# Side-chain replacements in an antibody Fv directed at a Variovorax NUDIX hydrolase

An arginine near the C terminus is the one basic residue in the site considered here, a surface of a Variovorax NUDIX hydrolase that also includes an acidic loop and several hydrophobic side chains. The binder is an antibody Fv. All structures and binding outcomes are computed predictions of the interface, and none has been checked by experiment.

Target sequence: MSISDDTWPFSDAPNVACFTVRSIMNEAAPILLVFHDEDDGAWQMLPGGGADASEAMIVGLKQLVQLDETLVELANLPLGWFARREDKNSPWISRPRAEFPAD

Starting Fv: VH: QVQLVQSGAEVKKPGSSVKVSCKASGGYDFVLGISWVRQAPGQGLEYLGYIAFVLGTVRYNQKFKGRVTITADKSTSTAYMELSSLRSEDTAVYYCARGTGGLSERSGFSYWGQGTMVTVSS VL: DVVMTQSPLSLPVTLGQPASISCRSSQSLEDSKGKTYLYWFQQRPGQSPRRLIYKASNRASGVPDRFSGSGSGTDFTLKISRVEAEDVGVYYCMQSLDYPLTFGQGTKLEIK

Co-folded model of the target and the binder:
Amino acid sequence: MSISDDTWPFSDAPNVACFTVRSIMNEAAPILLVFHDEDDGAWQMLPGGGADASEAMIVGLKQLVQLDETLVELANLPLGWFARREDKNSPWISRPRAEFPAD
Amino acid sequence: QVQLVQSGAEVKKPGSSVKVSCKASGGYDFVLGISWVRQAPGQGLEYLGYIAFVLGTVRYNQKFKGRVTITADKSTSTAYMELSSLRSEDTAVYYCARGTGGLSERSGFSYWGQGTMVTVSS
Amino acid sequence: DVVMTQSPLSLPVTLGQPASISCRSSQSLEDSKGKTYLYWFQQRPGQSPRRLIYKASNRASGVPDRFSGSGSGTDFTLKISRVEAEDVGVYYCMQSLDYPLTFGQGTKLEIK
Repeated sequence: MSISDDTWPFSDAPNVACFTVRSIMNEAAPILLVFHDEDDGAWQMLPGGGADASEAMIVGLKQLVQLDETLVELANLPLGWFARREDKNSPWISRPRAEFPAD
Repeated sequence: QVQLVQSGAEVKKPGSSVKVSCKASGGYDFVLGISWVRQAPGQGLEYLGYIAFVLGTVRYNQKFKGRVTITADKSTSTAYMELSSLRSEDTAVYYCARGTGGLSERSGFSYWGQGTMVTVSS
Repeated sequence: DVVMTQSPLSLPVTLGQPASISCRSSQSLEDSKGKTYLYWFQQRPGQSPRRLIYKASNRASGVPDRFSGSGSGTDFTLKISRVEAEDVGVYYCMQSLDYPLTFGQGTKLEIK
């Protein structure tokens, strides 16, 4: 299914800023962990093994959705929630941020 | 769970400088920004400034312009606040704080450090 | 700077009774998308501040449901439906719409 302005499922604009990492954008690492941040409404799209700010990129939400269309399943992910999956073929599991496991 | 661990208490003479560190750990998300807030004994909270780690941008409360320097080391997830030309009225507990995500200085301060007491006395 | 004014500054309360703290801002705290940048913090004696309420009315994770926030525009209220001994401390409102971020003076809640 192609994603266009007419079928855009997020309440956020397609160009809203999202944090991700170079390995996702440049090296095809799968997106395995998503945060929808309660404080500013930003999204983080992460590979799941931890995040290093030195590898961070800022991209538009539409760019990430075009990279991985399963992200449309998270269009209603509430502020202050995260979604996680074991691999790119696994379903997304969503929970409040307070339930995120400790290190 | 996110932790913000600050450097220990300091006693300083007027006219000197102090540098407080704040190391963030324990999360799988980015430490994208850190804010600094102080509280003089028996007083309220006062905002000092903010650093965005990814962009490297820093914003200061104008009240402290020229005396406060805020920096960060992205590889260690550590922010620093340096206050120069110390005066007795700079005696306070200095806190670091962050929100979730940290794109904006409009952080809700979800996480606070334990505070660093800085005492300025002659 | 946006001025944040709290009342009362001192609030003695009997255990089990309700408490109400007012915060007024010198300008609207609502952005163009309708989001309100008003926060409430609790500081227990000897501790760091703790966030209670974000975006005027949302309880932070782990905050008991006896705490509630309300208000819009320039007028905001924090309510504690039934005060407990652990609620002793100073309560601050904060705005994060305009730079620099500013706090109210604080309201000291004490048990009578």

Numbering is sequential along each chain rather than by an antibody scheme. Binder residues carry the prefix VH or VL, and unprefixed residues belong to the target. Each mutant is compared with its parent, the best design so far, and succeeds it only if predicted to be better.

## CDR-H1 and the periphery

Introducing VH Gly27 to Asn and VH Asp29 to Asn is predicted to leave binding about the same. Neither the starting design nor this CDR-H1 mutant docks in a reliable orientation, so their contacts cannot be compared.

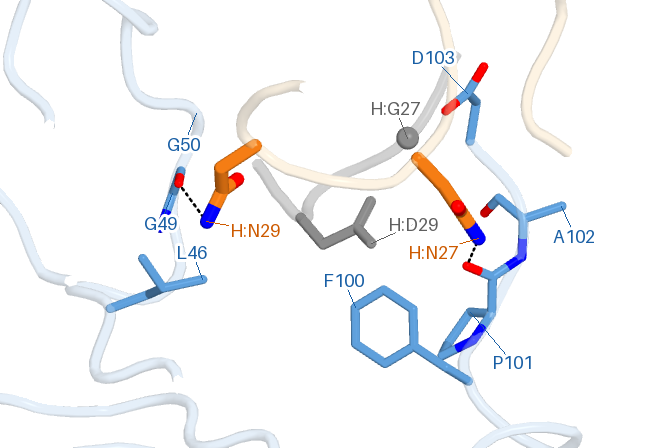
VH Gly27 to Asn and VH Asp29 to Asn near Leu46, Gly49 and Phe100, with the parent laid onto the mutant pose, old side chains gray, new ones orange and target residues blue. Only one of the repeated predictions is pictured each time, with dashes for its possible hydrogen bonds; some don't hold up in repeat predictions, and the text doesn't count them.

VH Phe30 to Val renders the binder stickier in the model, and this mutant becomes the parent. A defined pose emerges, in which VH Val30 rests against Ala53 and its backbone hydrogen-bonds to Gln44. The smaller, branched side chain may let CDR-H1 settle more easily than the ring does.

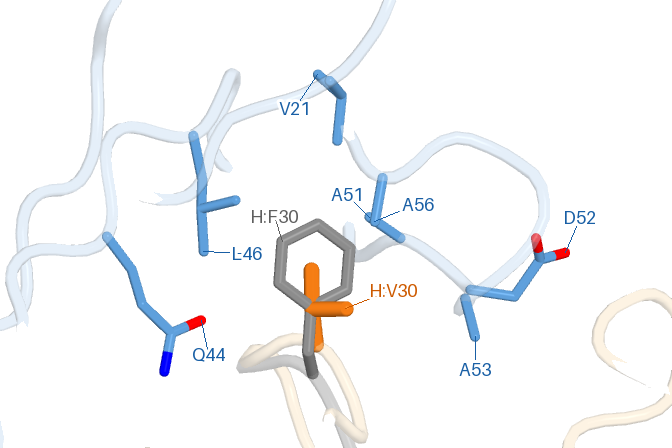
VH Phe30 to Val beside Gln44, Leu46, Ala51 and Ala53.

With VH Ser104 to Asn and VL Ser61 to Asn, predicted binding comes out about equal to the parent's. The CDR-H3 replacement gives up a glancing contact with Asp40, while the CDR-L2 position still only grazes Ala98. A backbone hydrogen bond from VH Thr100 to Gln44 disappears at no evident cost.

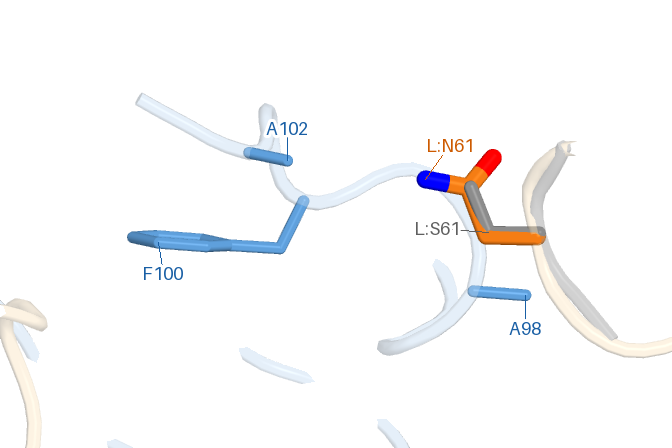
VL Ser61 to Asn near Ala98, Phe100 and Ala102, with the parent laid onto the mutant pose.

## The VL framework and CDR-H2

Introducing VL Tyr54 to His is expected to leave binding intact. At this framework position, histidine reproduces both the packing and the hydrogen bond that tyrosine makes with Glu38, as another polar ring reasonably can.

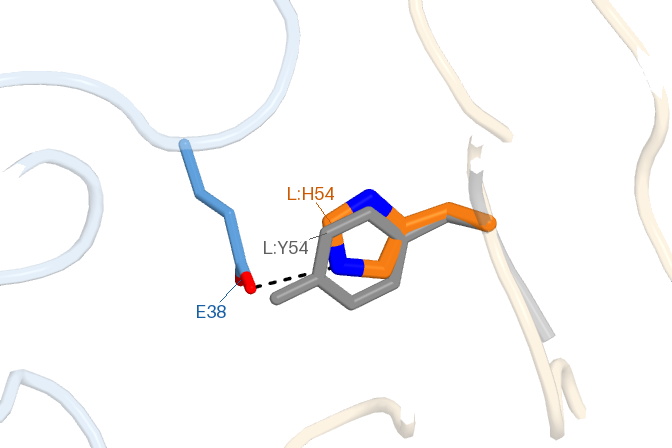
VL Tyr54 to His beside Glu38.

VL Tyr54 to Thr renders the modelled binder no more or less sticky. The short threonine makes no lasting contact with the target, which suggests that the ring's interaction with Glu38 is dispensable in this parent.

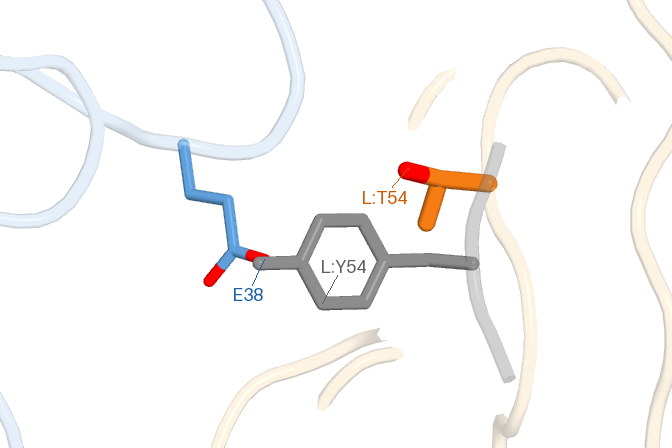
VL Tyr54 to Thr beside Glu38.

With VH Phe53 to Ser, computed binding comes out weaker than for the parent. The CDR-H2 phenylalanine lies against the target's Ala53, whereas the serine mutant cannot be placed with confidence. A small hydroxyl side chain is probably a poor cover for the alanine methyl group.

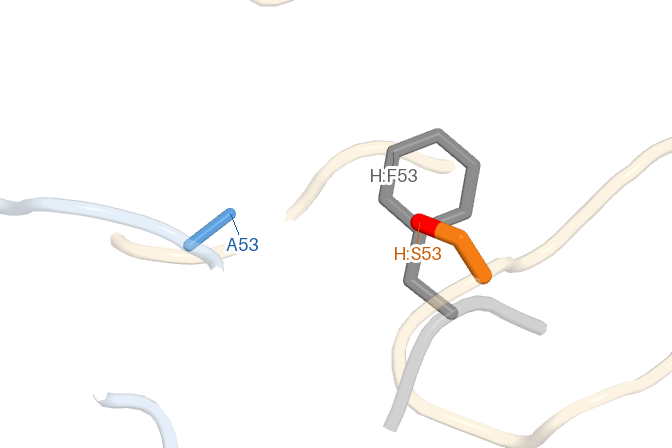
VH Phe53 to Ser beside the target's Ala53.

## Arg97, the acidic loop and CDR-L3

Introducing VH Asp29 to Gln and VH Thr100 to Glu is predicted to leave binding much as it is. VH residue 29 stays against Phe35, but its salt bridge to Arg97 becomes a neutral hydrogen bond. In CDR-H3, VH Glu100 forms its own salt bridge to Arg97 and loses the threonine's hydrogen bonds to Asp39 and Gln44. The relocated charge may offset the losses.

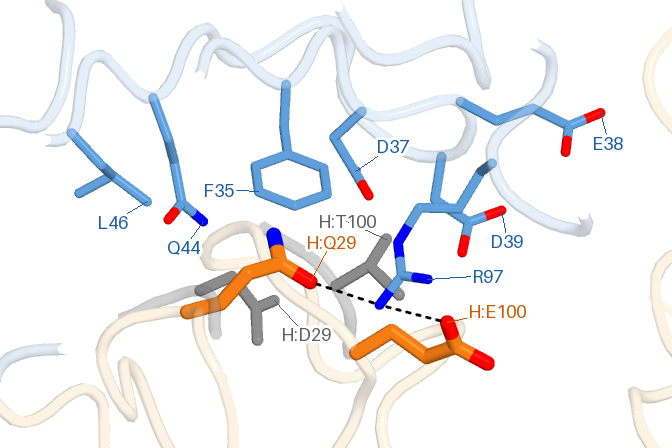
VH Asp29 to Gln and VH Thr100 to Glu among Phe35, Asp39, Gln44 and Arg97.

VH Asp29 to Gly with VH Ser110 to Ala renders the binder less sticky in the prediction. The replacements remove side chains that engage Phe35 and Arg97 from CDR-H1 and hydrogen-bond to Asp39 from CDR-H3, and the pose becomes uncertain. Either loss could be responsible.

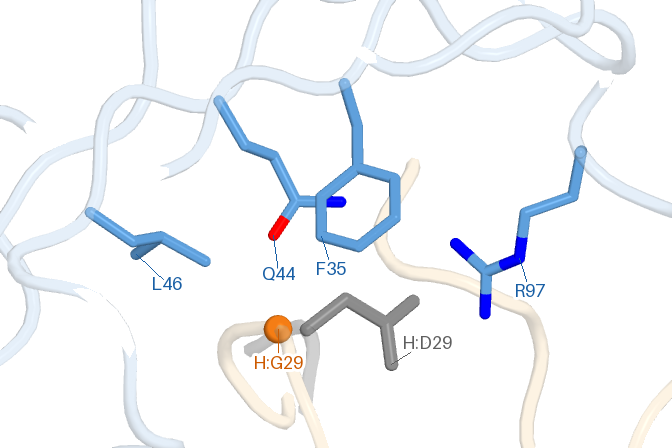
VH Asp29 to Gly near Phe35, Gln44 and Arg97.

With VL Asp98 to Glu, modelled binding is about equal to the parent's. Neither acid holds a contact with the target from this CDR-L3 position.

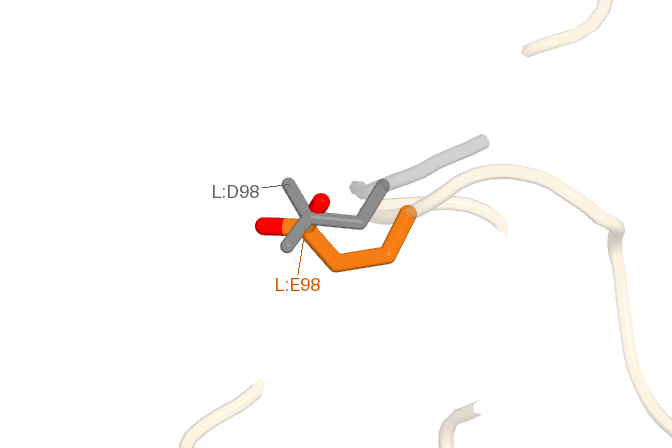
VL Asp98 to Glu, with no target residue close enough to be drawn.

Introducing VH Thr100 to Gln is predicted to raise binding greatly, and the replacement is carried forward. Threonine touches Arg97 and hydrogen-bonds to Asp39 and Gln44. Glutamine instead lies along Glu38, pairs with it backbone to backbone and keeps a backbone bond to Asp39. Asp39 also gains a bond from the VH Gly108 backbone while losing one from VH Ser110. The uncharged amide plausibly helps seat CDR-H3 on the acidic loop without repulsion.

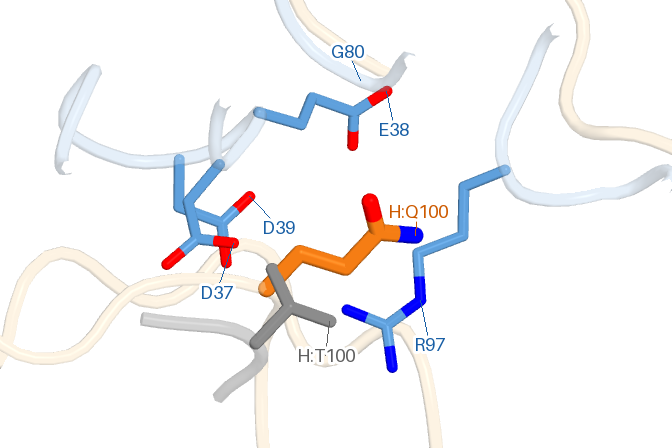
VH Thr100 to Gln beside Asp37, Glu38, Asp39 and Arg97.

VH Asp29 to Ser with VH Leu103 to Tyr renders the modelled binder far less sticky. Serine still meets Phe35 and escapes the like charge of Asp37, but gives up the Arg97 salt bridge. In CDR-H3, tyrosine preserves leucine's contacts with Phe19, Ala42 and Asp40. The missing bridge is therefore the likelier cause, although the pair does not isolate it.

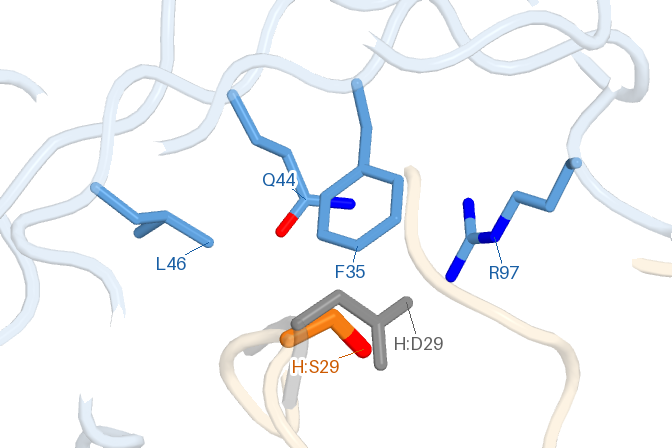
VH Asp29 to Ser near Phe35, Gln44 and Arg97.

## The VH loops from Ala53 to Phe100

With VH Phe53 to Leu, predicted binding comes out weaker than for the parent. Leucine fails to maintain contact with the target's Ala53, and new packing of VH Tyr28 along Gly48 to Gly50 does not compensate. Taken with the serine mutant, this suggests that the ring's reach matters and hydrophobicity alone is insufficient.

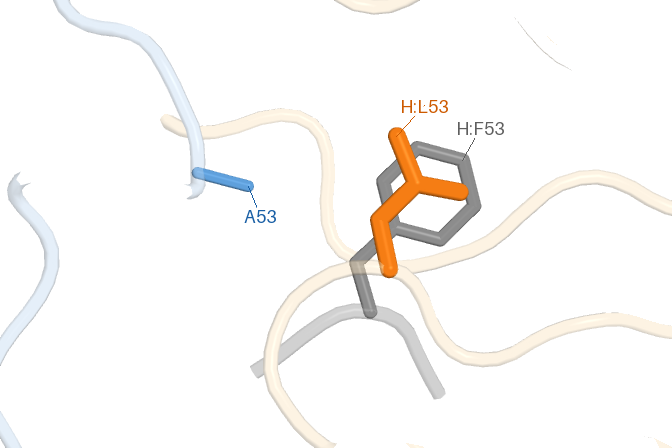
VH Phe53 to Leu beside the target's Ala53.

Introducing VH Asp29 to Gln and VH Gln100 to Thr is expected to lower binding. The Arg97 salt bridge again becomes a hydrogen bond, now with no new acid to take over. Threonine only brushes Asp37 and Arg97 in place of glutamine's bonds to Glu38 and Asp39, and VL Arg51 loses its salt bridge to Glu38. Both replacements may contribute.

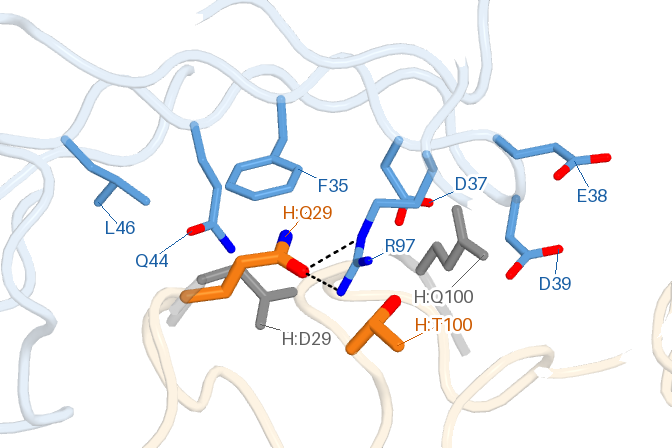
VH Asp29 to Gln and VH Gln100 to Thr among Phe35, Asp37, Glu38, Asp39 and Arg97.

VH Tyr28 to Asp with VL Ser61 to Arg renders the binder much less sticky in the model. Aspartate keeps the tyrosine's contact with Phe100 and bonds to the Gly50 backbone, while arginine turns a faint touch on Ala98 into bonds to the Ala98 and Phe100 backbones. CDR-H1 packing shifts, with VH Val30 leaving Ala53 and VH Leu32 leaving Phe19, but the contacts do not readily explain so large a drop.

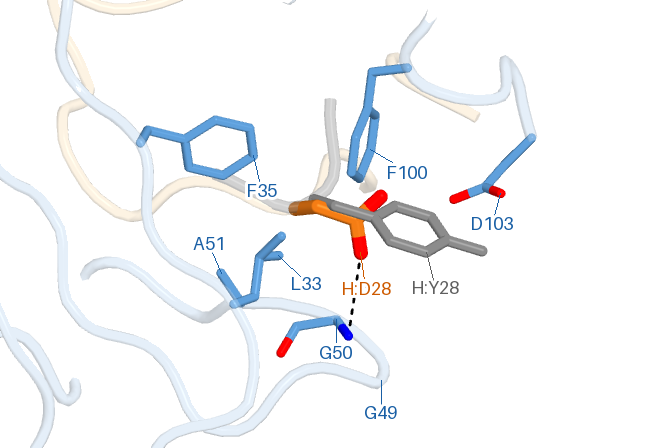
VH Tyr28 to Asp near Leu33, Phe35, Gly50 and Phe100.

With VH Val30 to Phe and VH Leu103 to Ile, computed binding is weaker than for the parent. The ring reaches beyond Ala51 and Ala53 to residues including Phe19, Val21 and Leu46, yet VH Phe53 loses its hold on Ala53. Isoleucine keeps Phe19 but releases Ala42 and Asp40. Crowding by the ring would agree with the earlier gain from valine, though the isoleucine may also be costly.

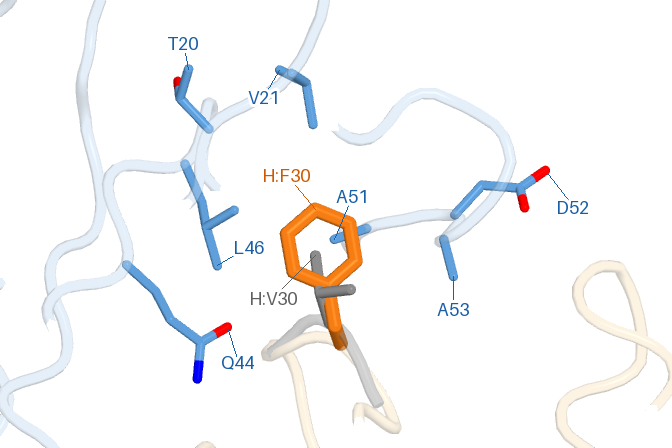
VH Val30 to Phe among Val21, Leu46, Ala51 and Ala53.

Introducing VH Tyr28 to Gly and VH Val30 to Ile is predicted to raise binding, and both replacements pass into the parent. Glycine only skims Phe100, where tyrosine rests. Isoleucine retains valine's contacts and adds Leu46, Asp52 and Ala56. Its extra carbon may fill this largely nonpolar patch without a ring's bulk, but backbone freedom from the glycine could also help.

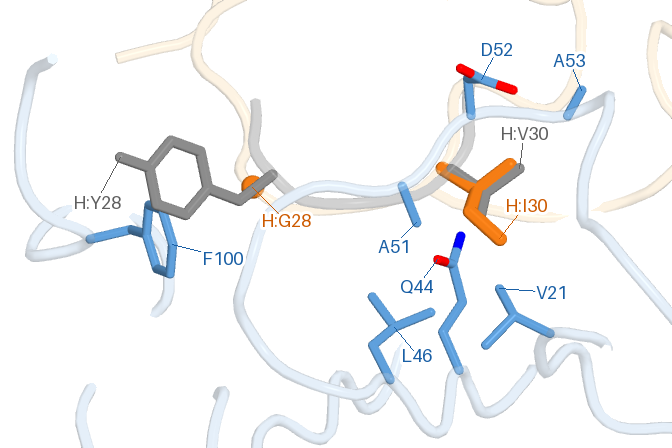
VH Tyr28 to Gly and VH Val30 to Ile near Leu46, Ala51, Ala53 and Phe100.

## CDR-H3 and CDR-L2

VH Gln100 to Ser with VH Leu103 to Tyr renders the modelled binder stickier, and this mutant becomes the parent. Serine trades glutamine's contacts with Glu38 and Asp39 for a hydrogen bond to Asp37, and its backbone bonds to Arg97. Where leucine now touches only Phe19, tyrosine also covers Ala17 and Ala42, bonds to the Ala17 and Cys18 backbones, and engages Asp40 through its own backbone. The same tyrosine appears in a far weaker mutant alongside VH Ser29, so its value may depend on context.

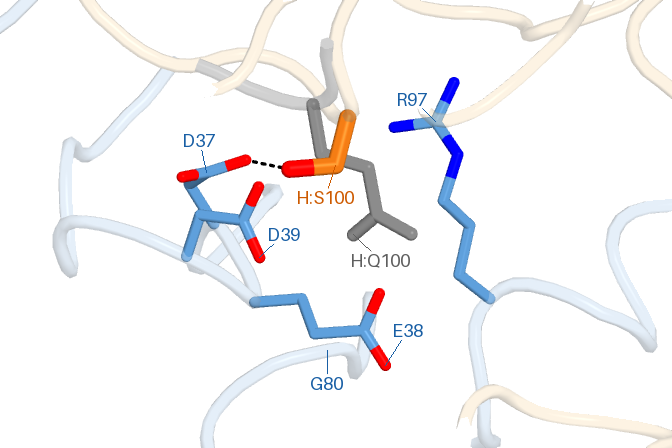
VH Gln100 to Ser beside Asp37, Glu38, Asp39 and Arg97.

With VH Arg98 to Ser and VL Lys55 to Ser, predicted binding comes out far weaker than for the parent, which is retained. The like-charge approach of VH Arg98 to Arg97 is relieved, but the lysine's bond to the Asp39 backbone is lost and neither serine holds the target. VH Ser100 and VH Gly101 also lose their bonds to Asp37. The basic residues may support the CDR-H3 conformation or complement the acidic loop.

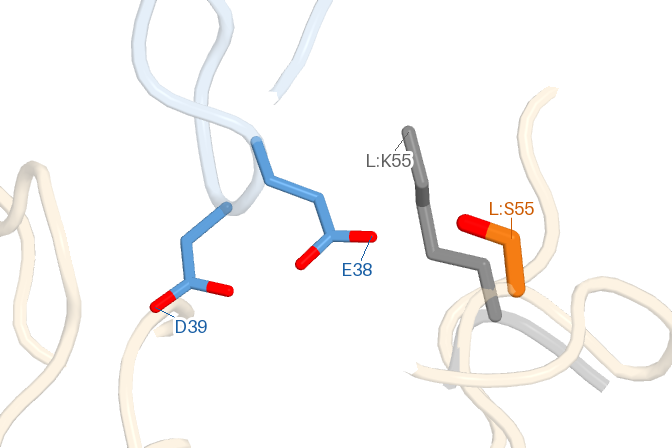
VL Lys55 to Ser beside Glu38 and Asp39.

## The whole interface

The best design carries VH Tyr28 to Gly, VH Phe30 to Ile, VH Thr100 to Ser and VH Leu103 to Tyr, with VL unchanged. It has a confidently modelled interface and is predicted to bind far better than the starting Fv.

Its sequence: VH: QVQLVQSGAEVKKPGSSVKVSCKASGGGDIVLGISWVRQAPGQGLEYLGYIAFVLGTVRYNQKFKGRVTITADKSTSTAYMELSSLRSEDTAVYYCARGSGGYSERSGFSYWGQGTMVTVSS VL: DVVMTQSPLSLPVTLGQPASISCRSSQSLEDSKGKTYLYWFQQRPGQSPRRLIYKASNRASGVPDRFSGSGSGTDFTLKISRVEAEDVGVYYCMQSLDYPLTFGQGTKLEIK

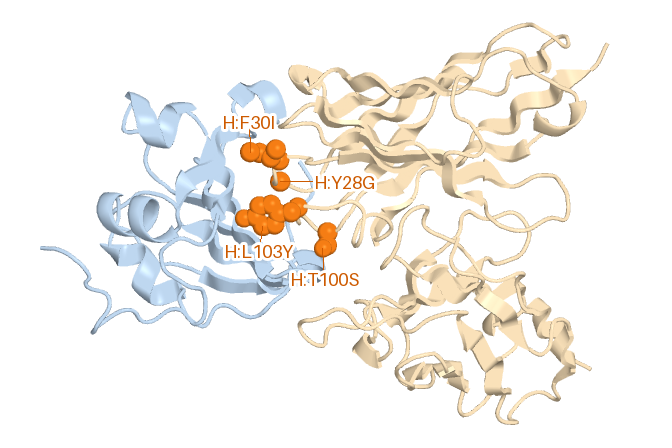
The final complex, with the target pale blue, the binder pale orange and side chains that differ from the start as orange spheres.

On the nonpolar part of this target, the predictions favor a branched aliphatic side chain at VH position 30 and a phenylalanine at VH position 53, both against Ala53. Arg97 appears best met by an acid, here VH Asp29. Along Asp37 to Asp40, they favor an uncharged polar residue at VH position 100, either glutamine or, paired with VH Tyr103 over Phe19, serine. They also favor keeping VH Arg98 and VL Lys55, which are tested only together. VL Arg51 forms salt bridges to Glu38 and Asp39 but is never varied.

The predictions disfavor phenylalanine at VH position 30, smaller side chains at VH position 53, mutants that give up the salt bridge to Arg97, and the combination of VH Asp28 with VL Arg61. The replacements tried at VH position 104 and VL positions 54 and 98 make little predicted difference.